# Substitutions in an antibody Fv against KhpA

A lysine flanked by glycines, in a Gly-Lys-Gly-Gly loop, is the landmark of this site on KhpA, a bacterial RNA-binding protein. All structures and binding effects here are predictions; nothing has been measured.

Target: MRDLIEAIVKALVDRPEEVQIKEVIGDHAHVLELRVAKEDLGKVIGKGGAHASAIRTIMAAASGKEKKRYILEIIEF

Starting Fv: VH: QVQLVQSGAEVKKPGASVKVSCKASGYDFTFIKTHWVRQAPGQGLEWMGYIFPFNGYTKYNEKFKGKATMTSDTSASTAYMELSSLRSDDTAVYYCARRSDTLSLPFAYWGQGTTVTVSS VL: DIVMTQSPSTLSASVGDRVTITCKASQSVQFLLAWYQQKPGKAPKLLISDADDLQSGVPSRFSGSGSGTEFTLTISSLQPDDFATYFCQQDFSGTRTFGQGTKLEIK

The two are predicted to dock like this:
């Protein structure tokens, strides 16, 4: 999951070298903590949250295969 | 249905402390940040910070570091904010709030507000 | 911190008027700007996200525009329910900041 989301986010942003994802494992879920360049926040979210919604849809589909709940969270600067 | 219900109004003397609660329902409280926003009488809104209940991580607006302490109780689906060493300029309405989406940034859901009055 | 400056601070208008409120950021916030309505004794209500995305249940007479450093909220035909205080908020920086507010009053 981490590598999948990292690849998607890197494809959306202007500074892919600044993309970082930390996976934190909990009892019922894995939390992916995403950092991007400040200037790239809008590219990850998309107008009306369109990119964020698409990423969540992909995560939900892929997480069913892994039988794990995944939560994507942006770490704000 | 998402709902944030805050504790009632408080009247305090200078030097005291106060702990405001925000009980969440209708969503998975553990995985959603709870933000706190202040509004002094006749003034605008000031973001104070947030807590992420999943791991207890907090981020504070620098203005409120040392004044505010944010905690949570995941078993009660409740966020708390404690204000210490109260002064008269801490008199305000304090709101808890959350976003519509973890990647969508605006505050779509608000508590009703808790009035804290600090007077001698 | 990114300073958000609203203009005007107070606006007097009549029912049926078209009103425009401006919000300026001290640096670019891209499209990451929200507008809120607040009535006395109530929590703020989110009207517009992402500069121009109207929230569900908000009347179509409200619209937003802008990007970067300058944004506008427009009410095309003012109704009695619209007399309130309006705030913009940037969500670009880690320390979120609000405009000082615009009070919309009946003339």
């Amino acid at each position: 999951m981490r590598d999948l989301i990292e690849a998607i986010v890197k494809a959306l942003v202007d500074r892919p070298e600044e993309v970082q994802i930390k996976e934190v494992i909990g009892d019922h879920a894995h939390v992916l903590e995403l950092r991007v360049a400040k200037e790239d926040l809008g590219k990850v979210i998309g107008k009306g949250g369109a990119h964020a919604s698409a990423i969540r849809t992909i995560m939900a589909a892929a997480s069913g295969k892994e039988k794990k709940r995944y939560i994507l969270e942006i770490i704000e600067f | 249905q998402v709902q944030l219900v805050q504790s009632g109004a408080e009247v305090k003397k200078p030097g005291a402390s106060v702990k405001v609660s925000c009980k969440a329902s209708g969503y998975d409280f553990t995985f959603i940040k709870t933000h706190w926003v202040r509004q002094a009488p006749g003034q605008g809104l000031e973001w104070m910070g947030y807590i992420f209940p999943f791991n207890g991580y907090t981020k504070y607006n620098e203005k409120f570091k040392g004044k505010a302490t944010m905690t949570s109780d995941t078993s009660a689906s409740t966020a708390y904010m404690e204000l210490s060493s109260l002064r008269s300029d801490d008199t305000a309405v304090y709101y808890c709030a959350r976003r519509s989406d973890t990647l969508s940034l605006p505050f779509a859901y608000w508590g009703q507000g808790t009035t804290v009055t600090v007077s001698s | 911190d990114i300073v958000m400056t609203q203009s005007p601070s107070t606006l007097s208008a009549s029912v049926g008027d078209r009103v425009t409120i401006t919000c300026k950021a001290s640096q670019s916030v891209q499209f990451l700007l929200a507008w809120y309505q607040q009535k006395p004794g109530k929590a703020p209500k989110l009207l517009i996200s992402d500069a121009d995305d109207l929230q569900s249940g908000v009347p179509s007479r409200f619209s937003g525009s802008g990007s970067g450093t300058e944004f506008t909220l427009t009410i095309s035909s003012l109704q009695p329910d619209d007399f309130a205080t309006y705030f913009c908020q940037q969500d670009f920086s880690g320390t979120r900041t609000f405009g000082q507010g615009t009070k919309l009053e009946i003339k």

Numbering is sequential along each chain, rather than following an antibody scheme. Each design is made from the template, meaning the best design so far.

## The heavy-chain loops

The first design changes heavy-chain phenylalanine 52 to histidine, in CDR-H2. The starting Fv has no reliable placement on the target, so the old contacts are unknown. Set against the template, the variant's predicted affinity comes out even. The histidine rests on target Glu73 without evident gain, and phenylalanine stays.

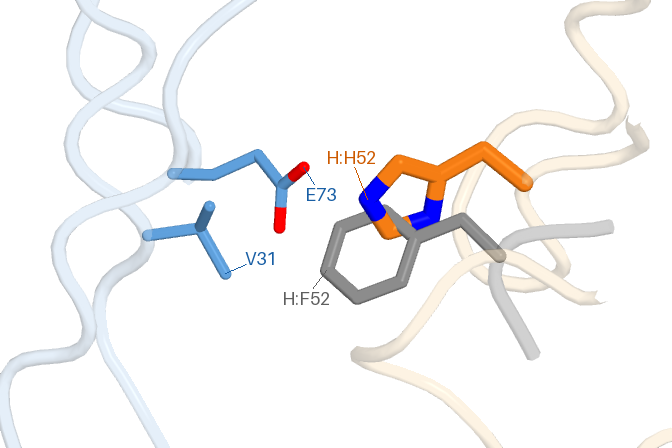
Heavy-chain phenylalanine 52 (gray) to histidine (orange), with target Val31 and Glu73 in blue. Only one of the repeated predictions is pictured each time, with dashes for its possible hydrogen bonds; the text counts only contacts that most of the models share.

Next is heavy-chain phenylalanine 31 to tryptophan, in CDR-H1, again with no known starting contacts. The model says this weakens the interface. The variant cannot be placed reliably either, so no contacts explain the loss.

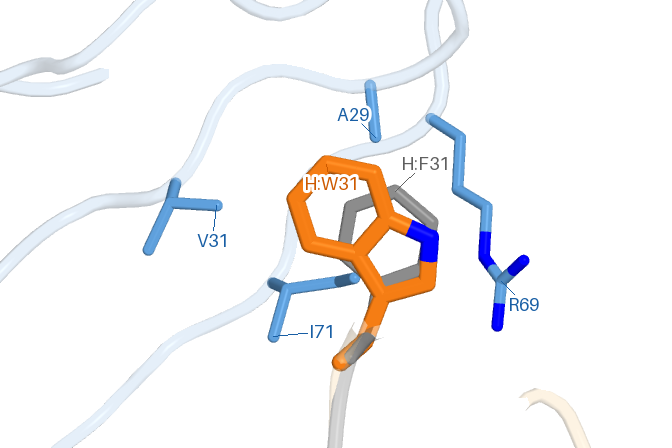
Heavy-chain phenylalanine 31 to tryptophan, with target Ala29, Val31, Arg69 and Ile71.

Changing heavy-chain threonine 102 to glutamine alters CDR-H3, whose contacts are equally uncertain. With it, the predicted association seems to improve. Glutamine lies against target strand residues Ile71 and Glu73, perhaps because it reaches farther than the short, branched threonine. This becomes the template.

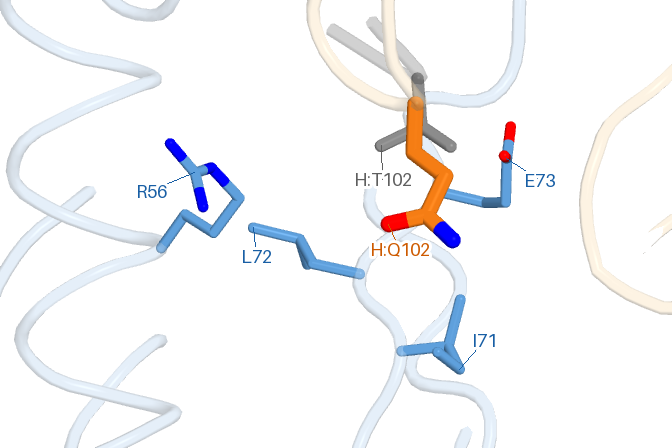
Heavy-chain threonine 102 to glutamine, with target Arg56, Ile71, Leu72 and Glu73.

## Around the rim

In CDR-L3, light-chain threonine 95 to valine replaces a residue that only grazes target Phe77. Computed affinity comes out level with the template. The similarly shaped valine grazes it too, while light-chain Asp50 loses a hydrogen bond to the target's Gly48 backbone. Threonine stays.

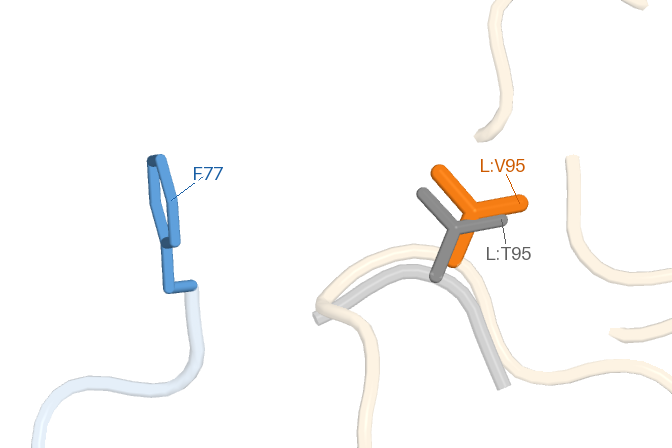
Light-chain threonine 95 to valine, beside target Phe77.

Light-chain aspartate 52 to tryptophan replaces a CDR-L2 residue that forms a salt bridge with target Lys47. The model reports a weaker interface. The Fv no longer has a dependable placement, plausibly because a bulky neutral ring cannot supply the charge pairing that helps locate it.

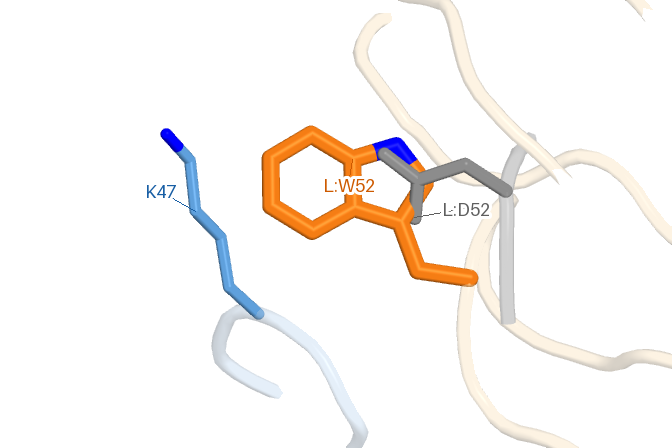
Light-chain aspartate 52 to tryptophan, beside target Lys47.

Heavy-chain asparagine 55 to lysine changes a CDR-H2 residue that brushes target Glu33. Modelled association seems to improve, and the lysine is carried forward. It only skims target Val24; meanwhile heavy-chain Phe31 gains contact with target His28, and heavy-chain Phe52 leaves target Val31. Positive charge may suit the nearby acidic residues, but the contacts offer no clear explanation.

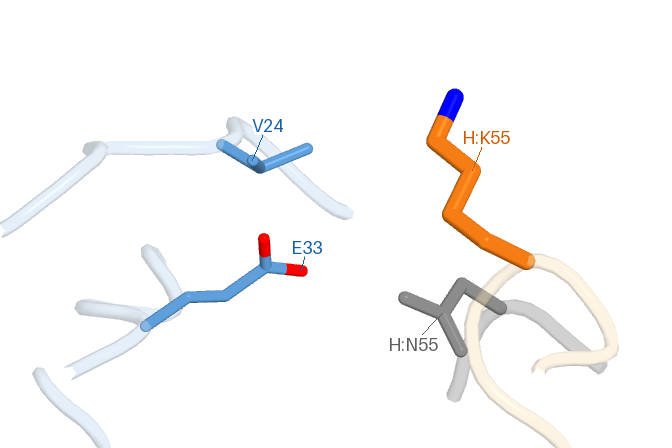
Heavy-chain asparagine 55 to lysine, with target Val24 and Glu33.

Heavy-chain aspartate 28 to serine alters a CDR-H1 residue that hydrogen-bonds to target His28 and pairs with target Arg69. Predicted affinity comes out behind the template. Serine hardly reaches the arginine, although heavy-chain Phe52 and Lys55 settle onto target Val31 and Val24, respectively. The lost salt bridge probably matters, as may heavy-chain Phe31 leaving target His28.

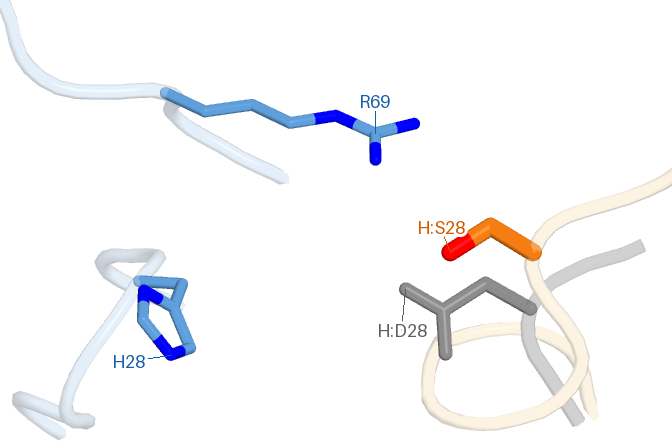
Heavy-chain aspartate 28 to serine, with target His28 and Arg69.

## The glycine-rich loop and the centre of the site

Light-chain phenylalanine 31 to methionine replaces a CDR-L1 ring lying across target Gly42, Gly46 and Lys47. According to the model, the interface weakens. Methionine finds no lasting contact. Lost packing may contribute in this template, though that alone does not establish a need for a ring.

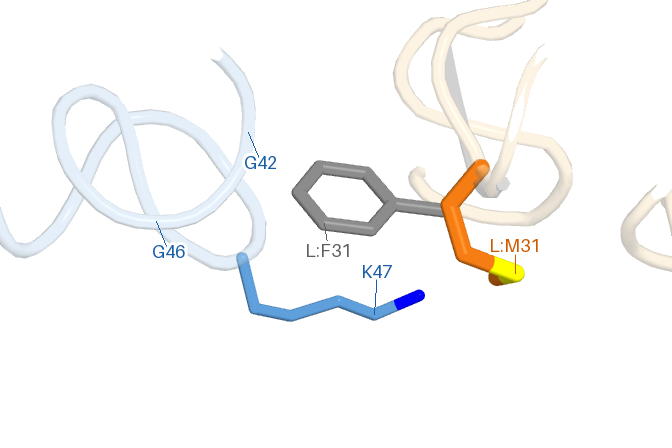
Light-chain phenylalanine 31 to methionine, with target Gly42, Gly46 and Lys47.

Heavy-chain glutamine 102 to phenylalanine revisits a residue now touching target Ile71, Leu72 and Glu73. Predicted association seems to hold. The ring sits against target Arg56 and Leu72, and light-chain Gln30 gains a hydrogen bond to the target's Gly42 backbone. Reach may matter more than polarity here. The template keeps glutamine.

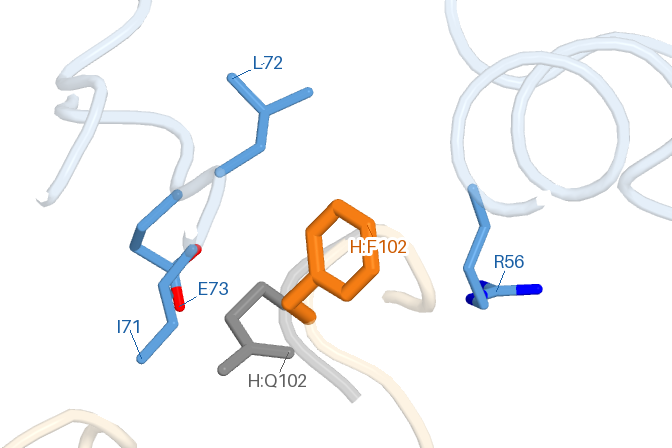
Heavy-chain glutamine 102 to phenylalanine, with target Arg56, Ile71, Leu72 and Glu73.

The next design combines heavy-chain glutamine 102 to arginine, heavy-chain serine 104 to glutamate and light-chain leucine 33 to phenylalanine. The glutamine lies along target Ile71 to Glu73, the serine grazes target Arg56, and the leucine has no stable target contact. Set against the template, computed affinity comes out ahead, and all three are carried forward.

Heavy-chain Arg102 hydrogen-bonds to the target's Gly48 backbone and leans on its Gly49 and Ser53. Heavy-chain Glu104 forms a salt bridge with target Arg56 and fits against target Ile45 and Ile74. Light-chain Phe33 makes no persistent contact with the target.

Elsewhere, heavy-chain Leu105 and light-chain Gln30 and Asp50 gain contacts in and around the glycine-rich loop. Heavy-chain Lys33 and Arg99 lose contacts with target Glu73, and heavy-chain Phe31 leaves target His28. The new charge pair and closer hold on the loop could explain the gain, but no single substitution can be credited.

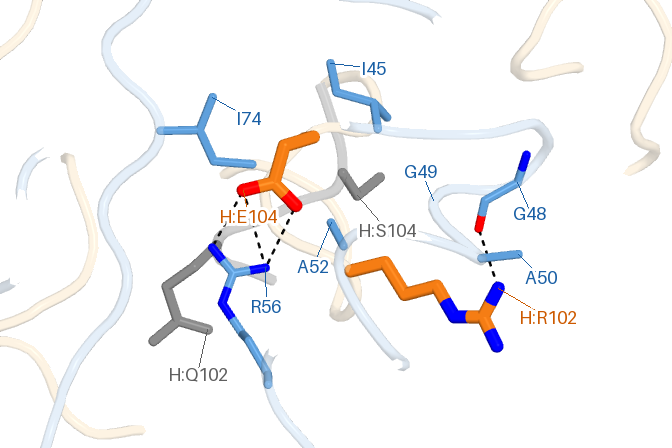
Heavy-chain glutamine 102 to arginine and serine 104 to glutamate, with the old binder overlaid on the new pose beside target Ile45, Gly48, Gly49, Ala50, Ala52, Arg56 and Ile74.

## The target's C-terminal end

Light-chain aspartate 91 to serine changes a CDR-L3 residue sitting near target Glu76. The model says this strengthens the interface, making it the template. Serine merely brushes target Leu41, so relief of repulsion between the acids is the likely benefit. Among other shifts, heavy-chain Lys33 gains a hydrogen bond to the target's Ile74 backbone, while heavy-chain Arg99 loses its salt bridge to target Glu76 and approaches target Arg56.

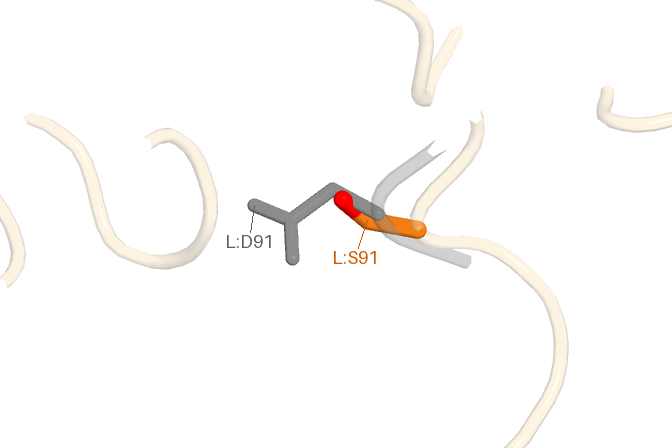
Light-chain aspartate 91 to serine, with no target residue close enough to be drawn.

Another design combines heavy-chain tyrosine 50 to arginine, heavy-chain leucine 105 to isoleucine and light-chain arginine 96 to methionine. All three original residues meet target Glu76: the tyrosine faintly, the leucine while also covering target Ile45, and the arginine through a salt bridge. Modelled association seems to deteriorate.

Heavy-chain Arg50 and Ile105 only skim target Ile75 and Ile45, respectively, and light-chain Met96 has no stable partner. The missing salt bridge and looser packing are both plausible causes, which this design cannot separate.

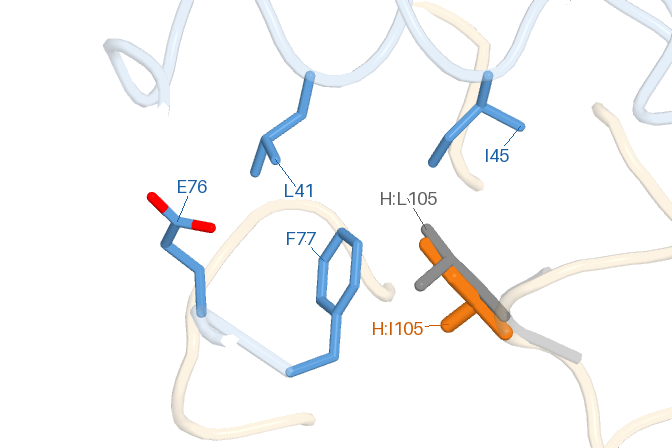
Heavy-chain leucine 105 to isoleucine, with target Leu41, Ile45, Glu76 and Phe77.

## The flanks of the interface

Light-chain phenylalanine 31 to glutamine returns to the ring over target Gly42, Gly46 and Lys47. Predicted affinity comes out even, and phenylalanine stays. Glutamine just reaches target Lys47, light-chain Asp50 gains a backbone hydrogen bond with that lysine, and heavy-chain Arg102 loses packing on target Gly48. The ring is apparently dispensable here. Glutamine may tolerate exposure better than methionine, but the two are tested in different templates.

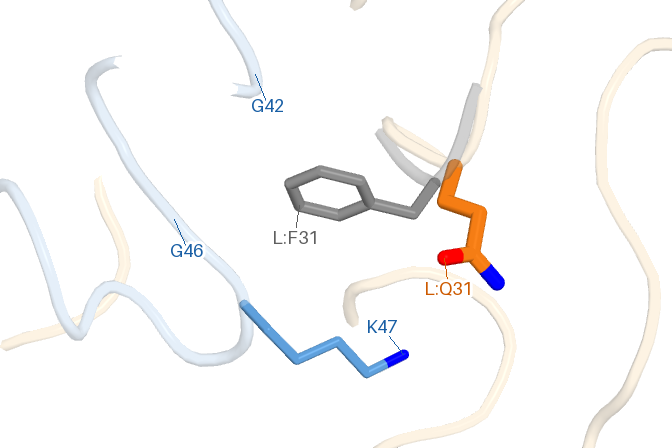
Light-chain phenylalanine 31 to glutamine, with target Gly42, Gly46 and Lys47.

Heavy-chain phenylalanine 31 to glutamate replaces a ring nestled among target Ala29, Val31, Arg69 and Ile71. The model finds the interface weakened. Glutamate forms a salt bridge with the arginine and still meets the isoleucine, but loses the alanine and valine. Since tryptophan also does worse, this patch probably prefers a hydrophobic group of about phenylalanine's size.

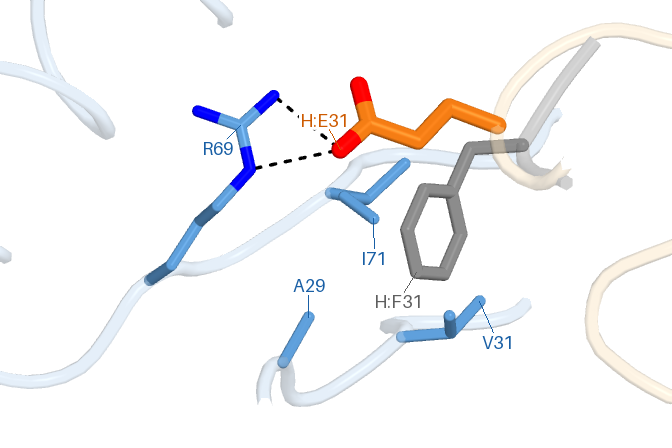
Heavy-chain phenylalanine 31 to glutamate, with target Ala29, Val31, Arg69 and Ile71.

Light-chain glycine 94 to serine adds a side chain where CDR-L3 grazes target Phe77. Computed association seems to hold. Serine contacts target Glu76 and Phe77 and hydrogen-bonds to the latter's backbone, but heavy-chain Phe52 leaves target Val31. These changes may cancel, and glycine stays.

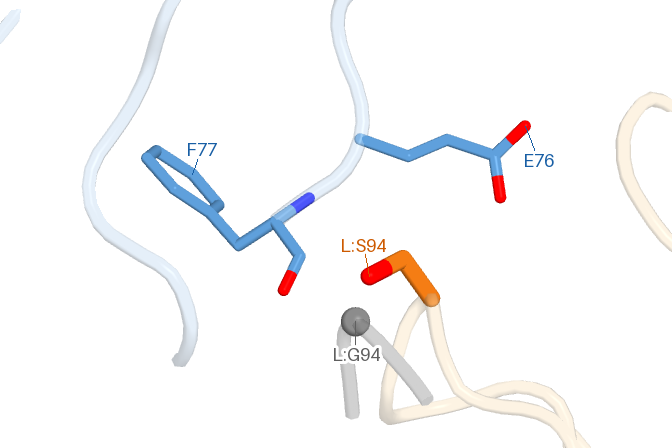
Light-chain glycine 94 to serine, with target Glu76 and Phe77.

## The whole interface

The best design is the template established by light-chain aspartate 91 to serine, and its predicted binding is far better than that of the starting Fv. It carries heavy-chain Lys55, Arg102 and Glu104, with light-chain Phe33 and Ser91.

Final Fv: VH: QVQLVQSGAEVKKPGASVKVSCKASGYDFTFIKTHWVRQAPGQGLEWMGYIFPFKGYTKYNEKFKGKATMTSDTSASTAYMELSSLRSDDTAVYYCARRSDRLELPFAYWGQGTTVTVSS VL: DIVMTQSPSTLSASVGDRVTITCKASQSVQFLFAWYQQKPGKAPKLLISDADDLQSGVPSRFSGSGSGTEFTLTISSLQPDDFATYFCQQSFSGTRTFGQGTKLEIK

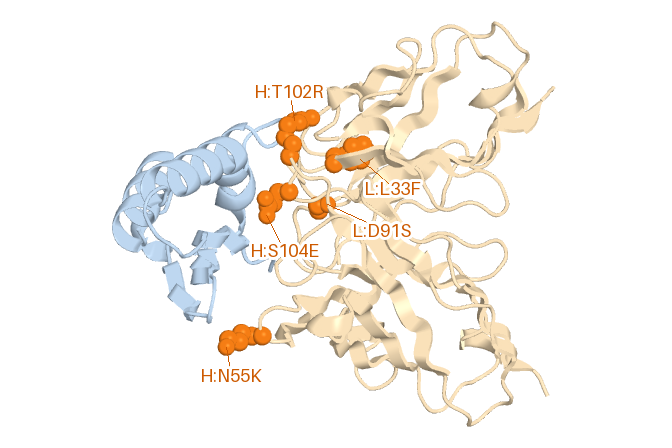
The final complex, with the target pale blue, the binder pale orange and side chains that differ from the start as orange spheres.

The predictions favor hydrophobic cover for the target's strands around Val31, supplied by heavy-chain Phe31, Phe52 and Phe54. They also favor a long side chain at heavy-chain position 102, where arginine reaches the backbone of the glycine-rich loop. Nearby, heavy-chain Leu105 covers target Ile45.

Around this packing, the favored design matches charges. Heavy-chain Asp28, heavy-chain Glu104 and light-chain Asp52 pair with target Arg69, Arg56 and Lys47, respectively. Heavy-chain Lys33 meets target Glu73 and Glu76, and light-chain Arg96 also pairs with the latter. Of these pairings, only those of the aspartates are tested by single substitutions.

The predictions argue against removing those aspartates, placing tryptophan or glutamate at heavy-chain position 31, or using methionine at light-chain position 31. At light-chain position 91, near target Glu76, they favor a small neutral side chain over an acid.